# Editing an antibody Fv against a Rokubacteria UPF0033 protein

Target, a UPF0033 domain-containing protein from unclassified Candidatus Rokubacteria: MPTVAPRKIDCVGLFCPVPILRVRDALRQMGAGQVLEMVSDDPAAPADMASFLARSGHELLATDRDGTVFRFVVRKSR

Starting Fv: VH: QVQLQQSGTELVMPGASVKMSCKASGYSFKNSIMHWVKQRPGQGLEWIGSIWIIVRTISHNEKFKGKATLTVDESSSTAYMQLSSLTSEDSAVYFCSRNSITNFKEYYWGQGTSVTVSS VL: DIVLTQSPAILSVSPGERVSFSCRASQNVGRFLHWYQQRTNESPRLIIKYANTLISGIPSRFSGSGSGTDFTLSINSVESEDIADYYCQQDDNTPPTFGGGTKLELK

Predicted starting complex, target first:
Amino acid sequence: MPTVAPRKIDCVGLFCPVPILRVRDALRQMGAGQVLEMVSDDPAAPADMASFLARSGHELLATDRDGTVFRFVVRKSR
Amino acid sequence: QVQLQQSGTELVMPGASVKMSCKASGYSFKNSIMHWVKQRPGQGLEWIGSIWIIVRTISHNEKFKGKATLTVDESSSTAYMQLSSLTSEDSAVYFCSRNSITNFKEYYWGQGTSVTVSS
Amino acid sequence: DIVLTQSPAILSVSPGERVSFSCRASQNVGRFLHWYQQRTNESPRLIIKYANTLISGIPSRFSGSGSGTDFTLSINSVESEDIADYYCQQDDNTPPTFGGGTKLELK
């Protein structure tokens, strides 16, 4: 199986700012230490996620790309 | 290269327990999500549960809570699944499967462990 | 639980023919739908992830399409090595579930 995360968000076909807003809203509903996965094909997603995580302080455990799809794995810090 | 080597075939009595292993050879066991999947002849594939090693989070299919116990030993890079109170419904091939949280191009399956519960 | 319904149960084709496998989800799974190949006496192998992303090392004759509830796996020119069972699997919702499978046979 590709992955089994506590929370997954499919943002393929969505563009700035929607993917980041969905990530923010999901993290608000999560407890500290819990993990979120988001997939996006928005070319701006890597930069937007980097900016969001720098401001929010949540941890980027991993980011990767396969073709036009980016994956972000984020752990809620607090 | 990551490989998953599963323990050998089990022939067991009803009511017994069995513990099977899935040994990873590779460099990033901690970055693994280990999955367990049941396959009965003619009944397809069922997810049993997963362990997300770096955050120590276990998810179970509700159907298998109380039946299956998932553990890991990081020092030996080995995942374990114990099945308790075995019945004929537990006769199946059990697969372990791994994906990486740091490289989502890495997907591996073990060769399967066959369990037969005598009737 | 999300039910994945695969059809048909069996596909019988000649080498070189195009074949399509159907998977329908009981509710919207977005793109969290994946395809596996399982040859006789082997473990499953992931061939397509996220509906349409081909796994490295899988021949380009395989492709996937769809989103939401209706998904298709296609082989544009079947080869004898493609004889196997094919399963769709979703992991949008817990528990992850598999379809019942479609068997590919040669005529």

The site covers the target's N-terminal stretch, Pro2 to Val12, and neighboring strands. These mix hydrophobic residues (Val35, Val39, Leu61, Val73) with charged ones (Glu37, Asp64, Asp66, Arg71). Numbering runs sequentially along each chain, without an antibody numbering scheme.

All structures and outcomes here are computed, with no affinity measurements behind them. Each mutant is compared with the reference, the best design so far. Initially that is the starting Fv, which has no reliable pose on the target.

## Heavy-chain Val55→Arg/Asn99→His, light-chain Phe32→Trp

This mutant ranks worse. The edits put larger side chains into CDR-H2, H3 and L1, but neither design docks convincingly, so there are no contacts to explain the drop.

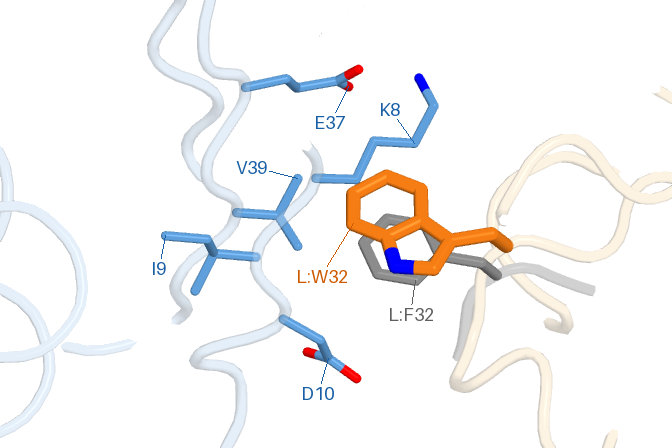
Light-chain Phe32→Trp with target Lys8, Asp10 and Val39, showing the old side chain in gray, the new in orange and target residues in blue. Here and below, any dashes link polar atoms that lie close in one sampled model; only those that persist from model to model count as bonds in the text.

## Heavy-chain Asn31→Lys/Trp52→Ile/Thr102→Glu

Predicted binding is greatly improved, and this becomes the reference. A credible pose appears, although the new residues touch it only lightly. Lys31 in CDR-H1 lies by target Leu61, Ile52 in H2 by target Val4 to Pro6, and Glu102 in H3 by target Ala62 to Asp64 and Arg71. Removing the bulky indole may let the surfaces meet, but the three effects cannot be separated.

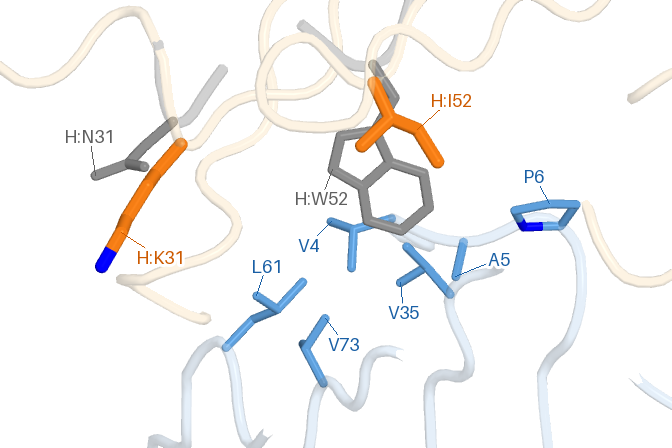
Heavy-chain Trp52→Ile/Asn31→Lys with target Val4, Ala5, Pro6 and Leu61.

## Heavy-chain Lys105→Arg, light-chain Phe32→Glu/His34→Tyr

The mutant ranks far worse. In CDR-L1, Phe32 packs against target Thr3, Lys8 and Asp10. Glu32 gains a salt bridge to target Lys8 but covers less surface and brings a negative charge near target Asp10, plausibly a poor trade. Tyr34 adds a hydrogen bond to target Lys8, while Arg105 in H3 leaves target Asp66 for the backbone of target Arg65.

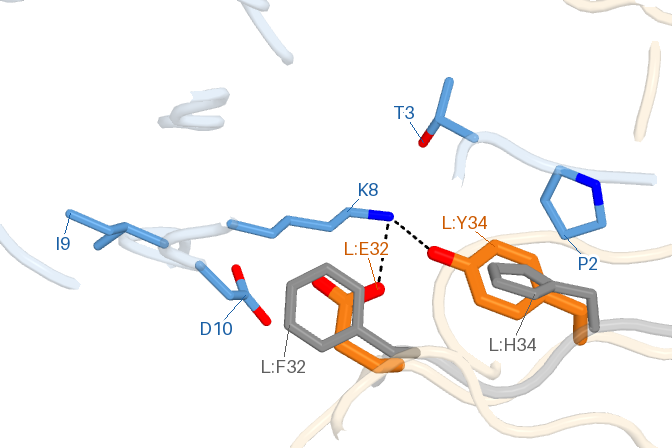
Light-chain Phe32→Glu/His34→Tyr with target Pro2, Thr3, Lys8 and Asp10.

## Heavy-chain Ile101→Lys/Lys105→Arg, light-chain Asp91→Gln

Predicted binding is sharply reduced, with no dependable pose left. In the reference, Ile101 in CDR-H3 rests on target Val4 and Val73, a hydrophobic setting that probably disfavors lysine. Asp91 in L3 hydrogen-bonds to target Thr3 and Lys8, and glutamine removes its charge beside that lysine. Arg105 could also contribute.

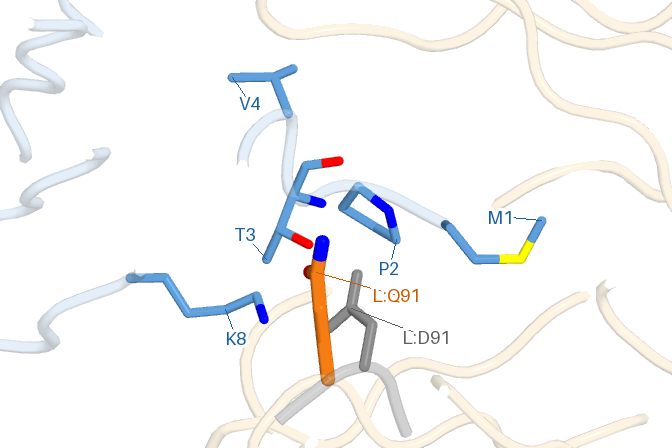
Light-chain Asp91→Gln laid onto the earlier design's pose, with target Thr3 and Lys8.

## Heavy-chain Asn99→Glu, light-chain Thr53→Arg

This pair ranks better and is carried forward. In CDR-L2, Thr53 only grazes target Asp66, whereas the longer, positive Arg53 forms a salt bridge and a hydrogen bond to its backbone, and packs against target Val69.

The H3 edit looks less helpful: Glu99 gives up hydrogen bonds to the backbone of target Met1 to Thr3 and approaches the like-charged target Glu37. The pose also shifts, settling heavy-chain Ile52 onto target Pro6 and Val35, so the gain cannot be assigned to arginine alone.

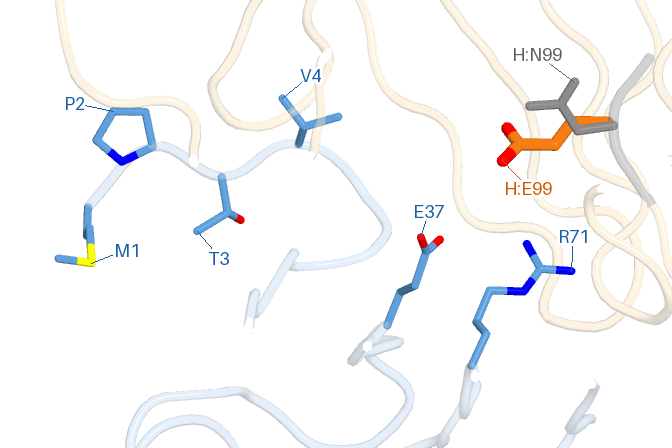
Heavy-chain Asn99→Glu with target Met1, Pro2, Thr3, Glu37 and Arg71.

## Heavy-chain Ser100→Thr/Asn103→Gly/Phe104→Gln

These CDR-H3 edits rank far worse and leave the pose uncertain. In the reference, the backbone of Ser100 bonds to target Arg71, and those of Asn103 and Phe104 to target Asp64. Threonine's branching and glycine's flexibility could disturb that arrangement. Glutamine also removes the ring lying across target Asp64, Asp66 and Arg71.

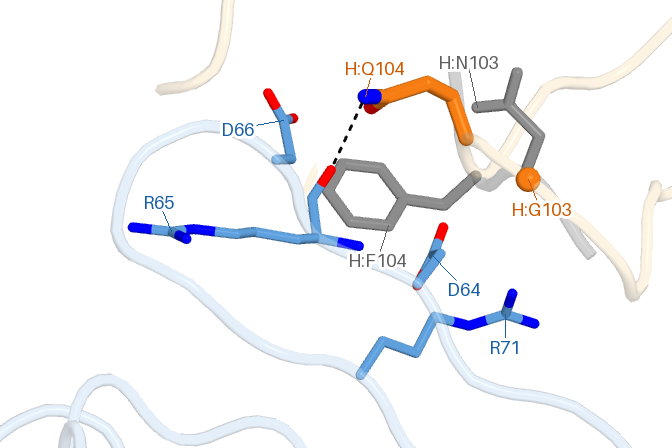
Heavy-chain Phe104→Gln/Asn103→Gly with target Asp64, Asp66 and Arg71.

## Heavy-chain Phe104→Val, light-chain Arg53→Gln

Predicted binding is much reduced, and no reliable pose remains. Both original residues contact target Asp66. Valine is hydrophobic but probably too small to replace the phenyl ring, and neutral glutamine cannot reproduce the arginine salt bridge.

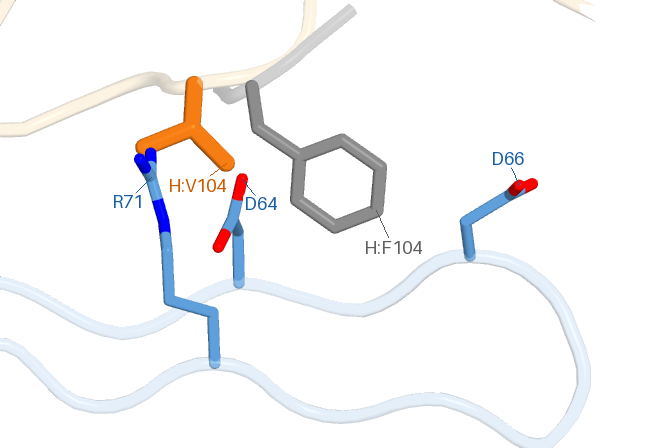
Heavy-chain Phe104→Val laid onto the earlier design's pose, with target Asp64, Asp66 and Arg71.

## Heavy-chain Glu102→Asp/Lys105→Arg, light-chain Thr94→Trp

The result ranks far worse, without convincing docking. Both H3 edits preserve charge but alter reach, and Lys105 holds a salt bridge to target Asp66 in the reference. Glu102 makes only glancing contact, and Thr94 in L3 has none that persists, so the contacts do not single out a cause.

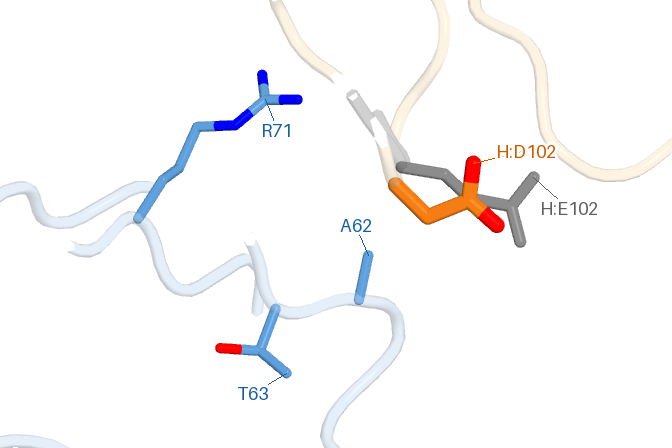
Heavy-chain Glu102→Asp with target Ala62, Thr63 and Arg71.

## Heavy-chain Ser59→Trp, light-chain Tyr50→Trp

Predicted binding is essentially unchanged, so the reference stays. In CDR-L2, Trp50 loses tyrosine's hydrogen bond to target Glu37 but extends its packing from target Val39 to Val69 and Arg71. Trp59 in H2 covers target Ala5 and Pro6, while heavy-chain Ile52, Ile54 and Phe104 each lose some packing. The gains and losses may cancel.

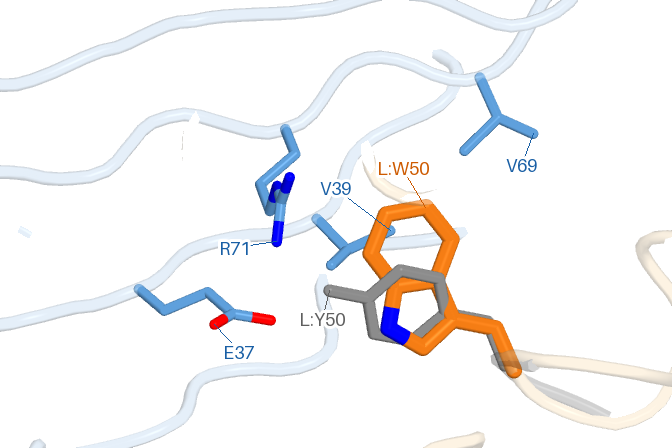
Light-chain Tyr50→Trp with target Glu37, Val39, Val69 and Arg71.

## Heavy-chain Ser100→Gln, light-chain Tyr50→Leu/Asn93→Val

This combination ranks far worse and cannot be placed reliably. Leu50 offers neither a hydroxyl for target Glu37 nor a broad ring for target Val39. Gln100 may crowd the H3 segment that bonds to target Arg71. Asn93 in L3 has no lasting target contact to lose.

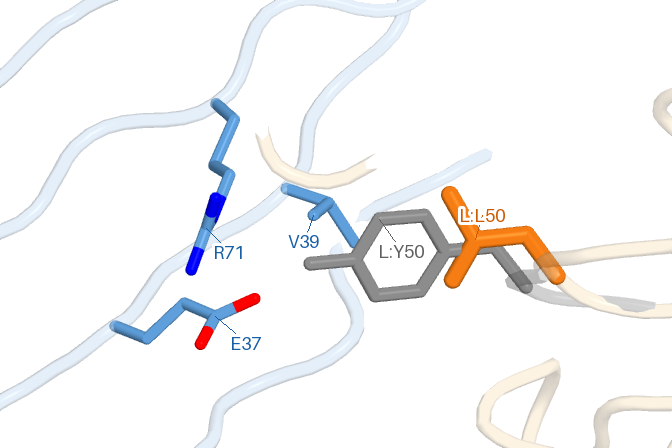
Light-chain Tyr50→Leu with target Glu37, Val39 and Arg71.

## Heavy-chain Ile52→Phe/Glu99→Ala/Glu102→Thr

Predicted binding is reduced, and the pose shifts. Phe52 keeps target Val35 but exchanges target Pro6 for Val4 and Val73. Ala99 removes the like-charge pairing with target Glu37, and Thr102 remains a light contact. Elsewhere, heavy-chain Lys31 and Ile54 lose target Leu61, and heavy-chain Asn103 loses its bond to target Asp64. Those losses may outweigh any relief from repulsion.

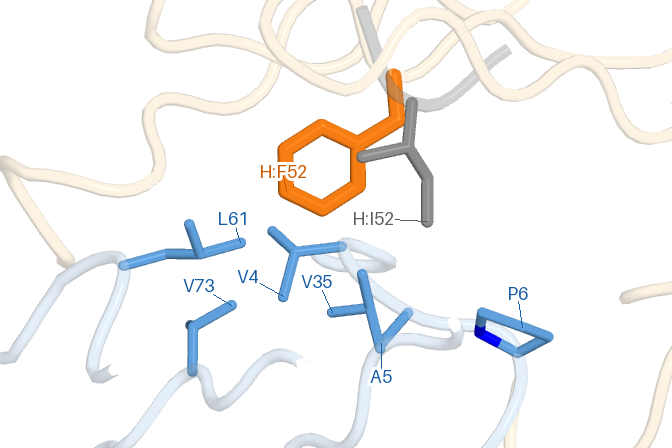
Heavy-chain Ile52→Phe with target Val4, Pro6, Val35 and Val73.

## Heavy-chain Ile101→Leu, light-chain Gly30→His/Arg31→Leu

The mutant ranks far better and takes over as the reference. Leu101 keeps its backbone bond to target Arg71 while moving its packing from target Ala62 to Val73. In CDR-L1, His30 packs against target Asp10, which glycine only brushes. Leu31 retains arginine's backbone bond to target Asp10 and packing on Asp10 and Val12, suggesting those contacts need no positive charge. Closer fit in both loops is a plausible explanation, though no edit is isolated.

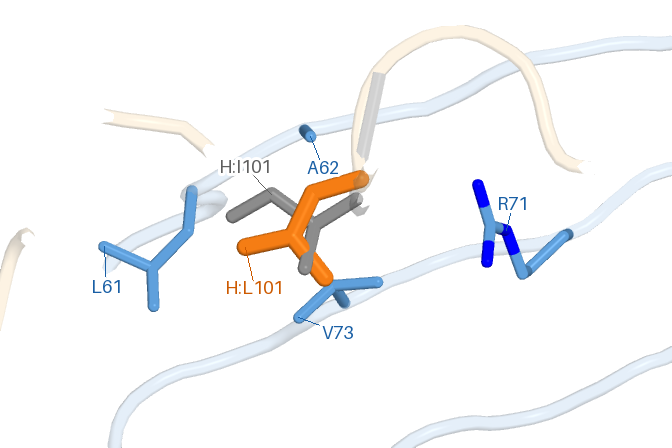
Heavy-chain Ile101→Leu with target Ala62, Arg71 and Val73.

## Heavy-chain Ser59→Thr/Lys105→Ile, light-chain Tyr50→Ile

Predicted binding falls steeply, and the pose becomes unreliable. The isoleucines remove two polar links to target acids, from Lys105 to Asp66 and from Tyr50 to Glu37, along with the aromatic ring. These seem likelier causes than the edit to Ser59, which only skims target Ala5.

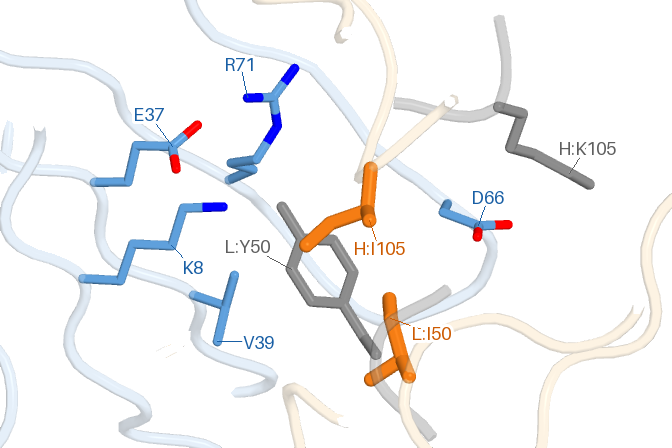
Light-chain Tyr50→Ile and heavy-chain Lys105→Ile with target Glu37, Val39 and Asp66.

## Heavy-chain Leu101→Val, light-chain Tyr50→Asn/Asp92→Phe

With these edits the design ranks far worse and no longer docks clearly. Val101 may be too short to reach target Val73. Asn50 can hydrogen-bond but lacks tyrosine's reach and packing surface. Phe92 replaces an L3 acid lying loosely beside target Val4 and Lys8.

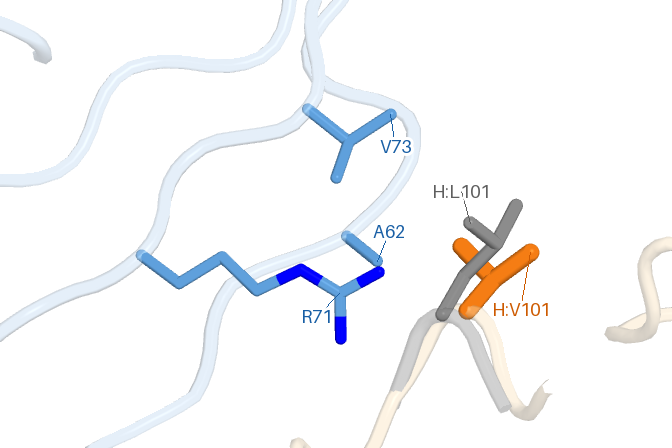
Heavy-chain Leu101→Val with target Ala62, Arg71 and Val73.

## Heavy-chain Ile52→Trp, light-chain Asn93→Leu

Predicted binding is greatly reduced. The restored Trp52 contacts target Pro6 and Val35 but loses Ala5, while heavy-chain Lys31 and Ile33 lose target Leu61 and Pro6, respectively. Leu93 drops a faint contact with target Val4. As with phenylalanine, a ring at heavy-chain 52 seems to displace neighboring contacts.

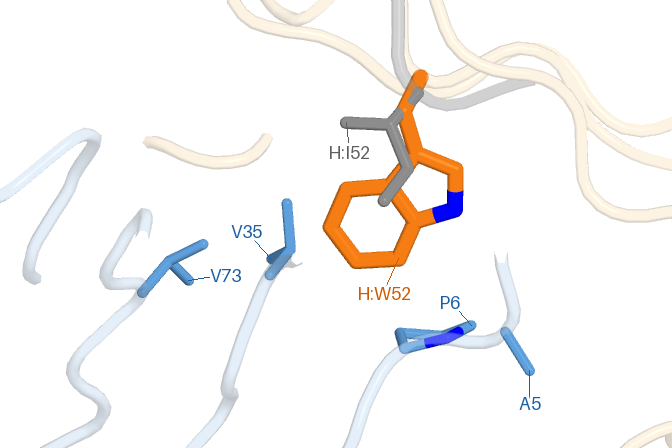
Heavy-chain Ile52→Trp with target Ala5, Pro6 and Val35.

## Heavy-chain Ser50→Leu/Glu102→Asp/Phe104→Tyr

This one ranks far worse. Tyr104 keeps the backbone bond to target Asp64 and adds a hydrogen bond to Asp66, but stops packing on target Asp64 and Arg71. Asp102 and Leu50 in H2 make only light contact, and heavy-chain Lys31, Ile33 and Ile52 all lose interactions. The extra hydrogen bond apparently cannot compensate.

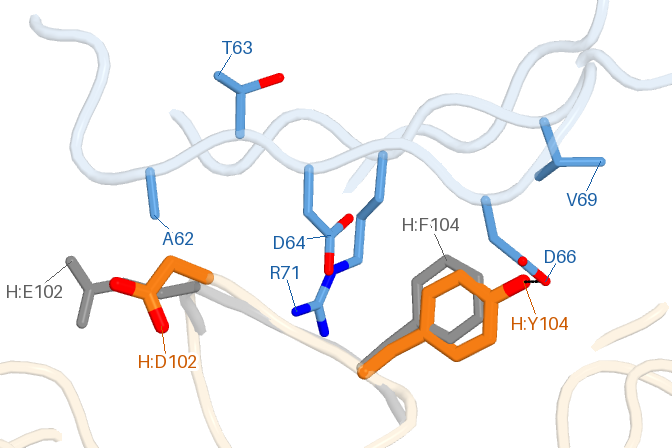
Heavy-chain Phe104→Tyr/Glu102→Asp with target Asp64, Asp66 and Arg71.

## Heavy-chain Ile54→Glu/Asn103→Trp, light-chain Asp92→Trp

Predicted binding is much reduced. In CDR-H2, Glu54 trades hydrophobic packing on target Leu61 for a probably repulsive position near target Glu59. Trp103 loses the backbone bond to target Asp64. Trp92 does pack on target Lys8, but heavy-chain Glu99 loses a salt bridge to target Arg71 present in the reference, and light-chain Leu31 loses its bond to target Asp10.

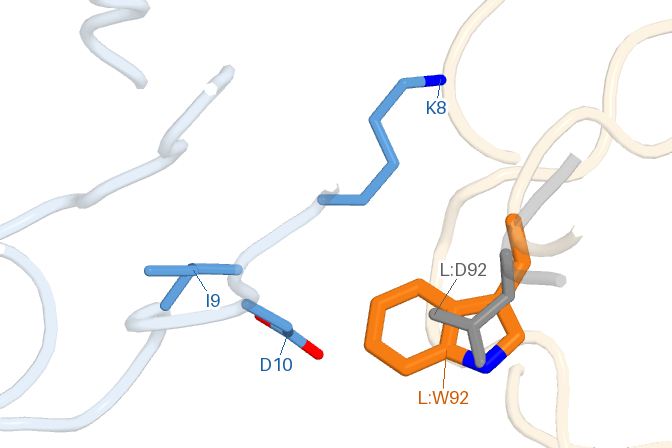
Light-chain Asp92→Trp with target Lys8, Ile9 and Asp10.

## The resulting design

The best design carries heavy-chain Asn31→Lys/Trp52→Ile/Asn99→Glu/Ile101→Leu/Thr102→Glu and light-chain Gly30→His/Arg31→Leu/Thr53→Arg. It ranks far better than the start and has a confidently predicted interface.

Final Fv: VH: QVQLQQSGTELVMPGASVKMSCKASGYSFKKSIMHWVKQRPGQGLEWIGSIIIIVRTISHNEKFKGKATLTVDESSSTAYMQLSSLTSEDSAVYFCSRESLENFKEYYWGQGTSVTVSS VL: DIVLTQSPAILSVSPGERVSFSCRASQNVHLFLHWYQQRTNESPRLIIKYANRLISGIPSRFSGSGSGTDFTLSINSVESEDIADYYCQQDDNTPPTFGGGTKLELK

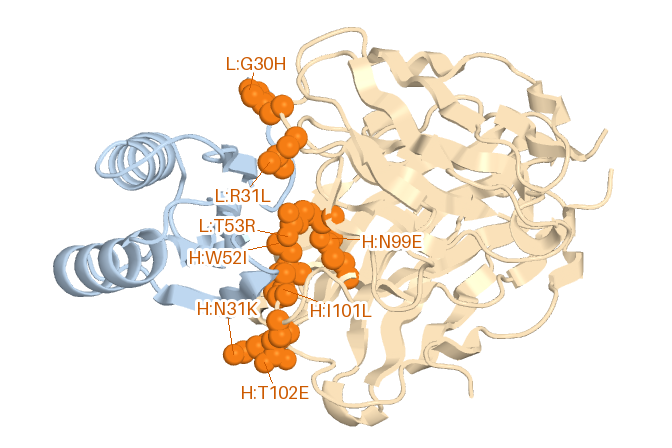
The final complex, with the target in pale blue, the binder in pale orange and side chains that differ from the start as orange spheres.

## What this target wants from a binder

Every mutant combines edits, so preferences at single positions are inferences.

The predictions favor a CDR-H3 whose backbone bonds to target Arg71 through positions 100 and 101, and to target Asp64 through 103 and 104. The favored side chains are a small serine at 100, leucine at 101 against target Val73, and phenylalanine at 104. Target Asp66 pairs with two positive residues, heavy-chain Lys105 and light-chain Arg53. Heavy-chain Glu99 bridges to target Arg71, though it stays close to target Glu37.

The hydrophobic patch at target Pro6, Val35 and Leu61 suits aliphatic residues at heavy-chain 33, 52, 54 and 55, with Lys31 bonding to the Leu61 backbone. On the light chain, His30, Leu31 and Phe32 cover target Asp10 and its neighbors, Asp91 pairs with target Lys8, and position 50 favors tyrosine or tryptophan over target Val39.

The predictions argue against aromatics at heavy-chain 52, non-aromatics at light-chain 50, and acids at heavy-chain 54 or light-chain 32. Even conservative changes need caution in CDR-H3: every mutant carrying Asp102, Tyr104 or Arg105 ranks far worse than its reference.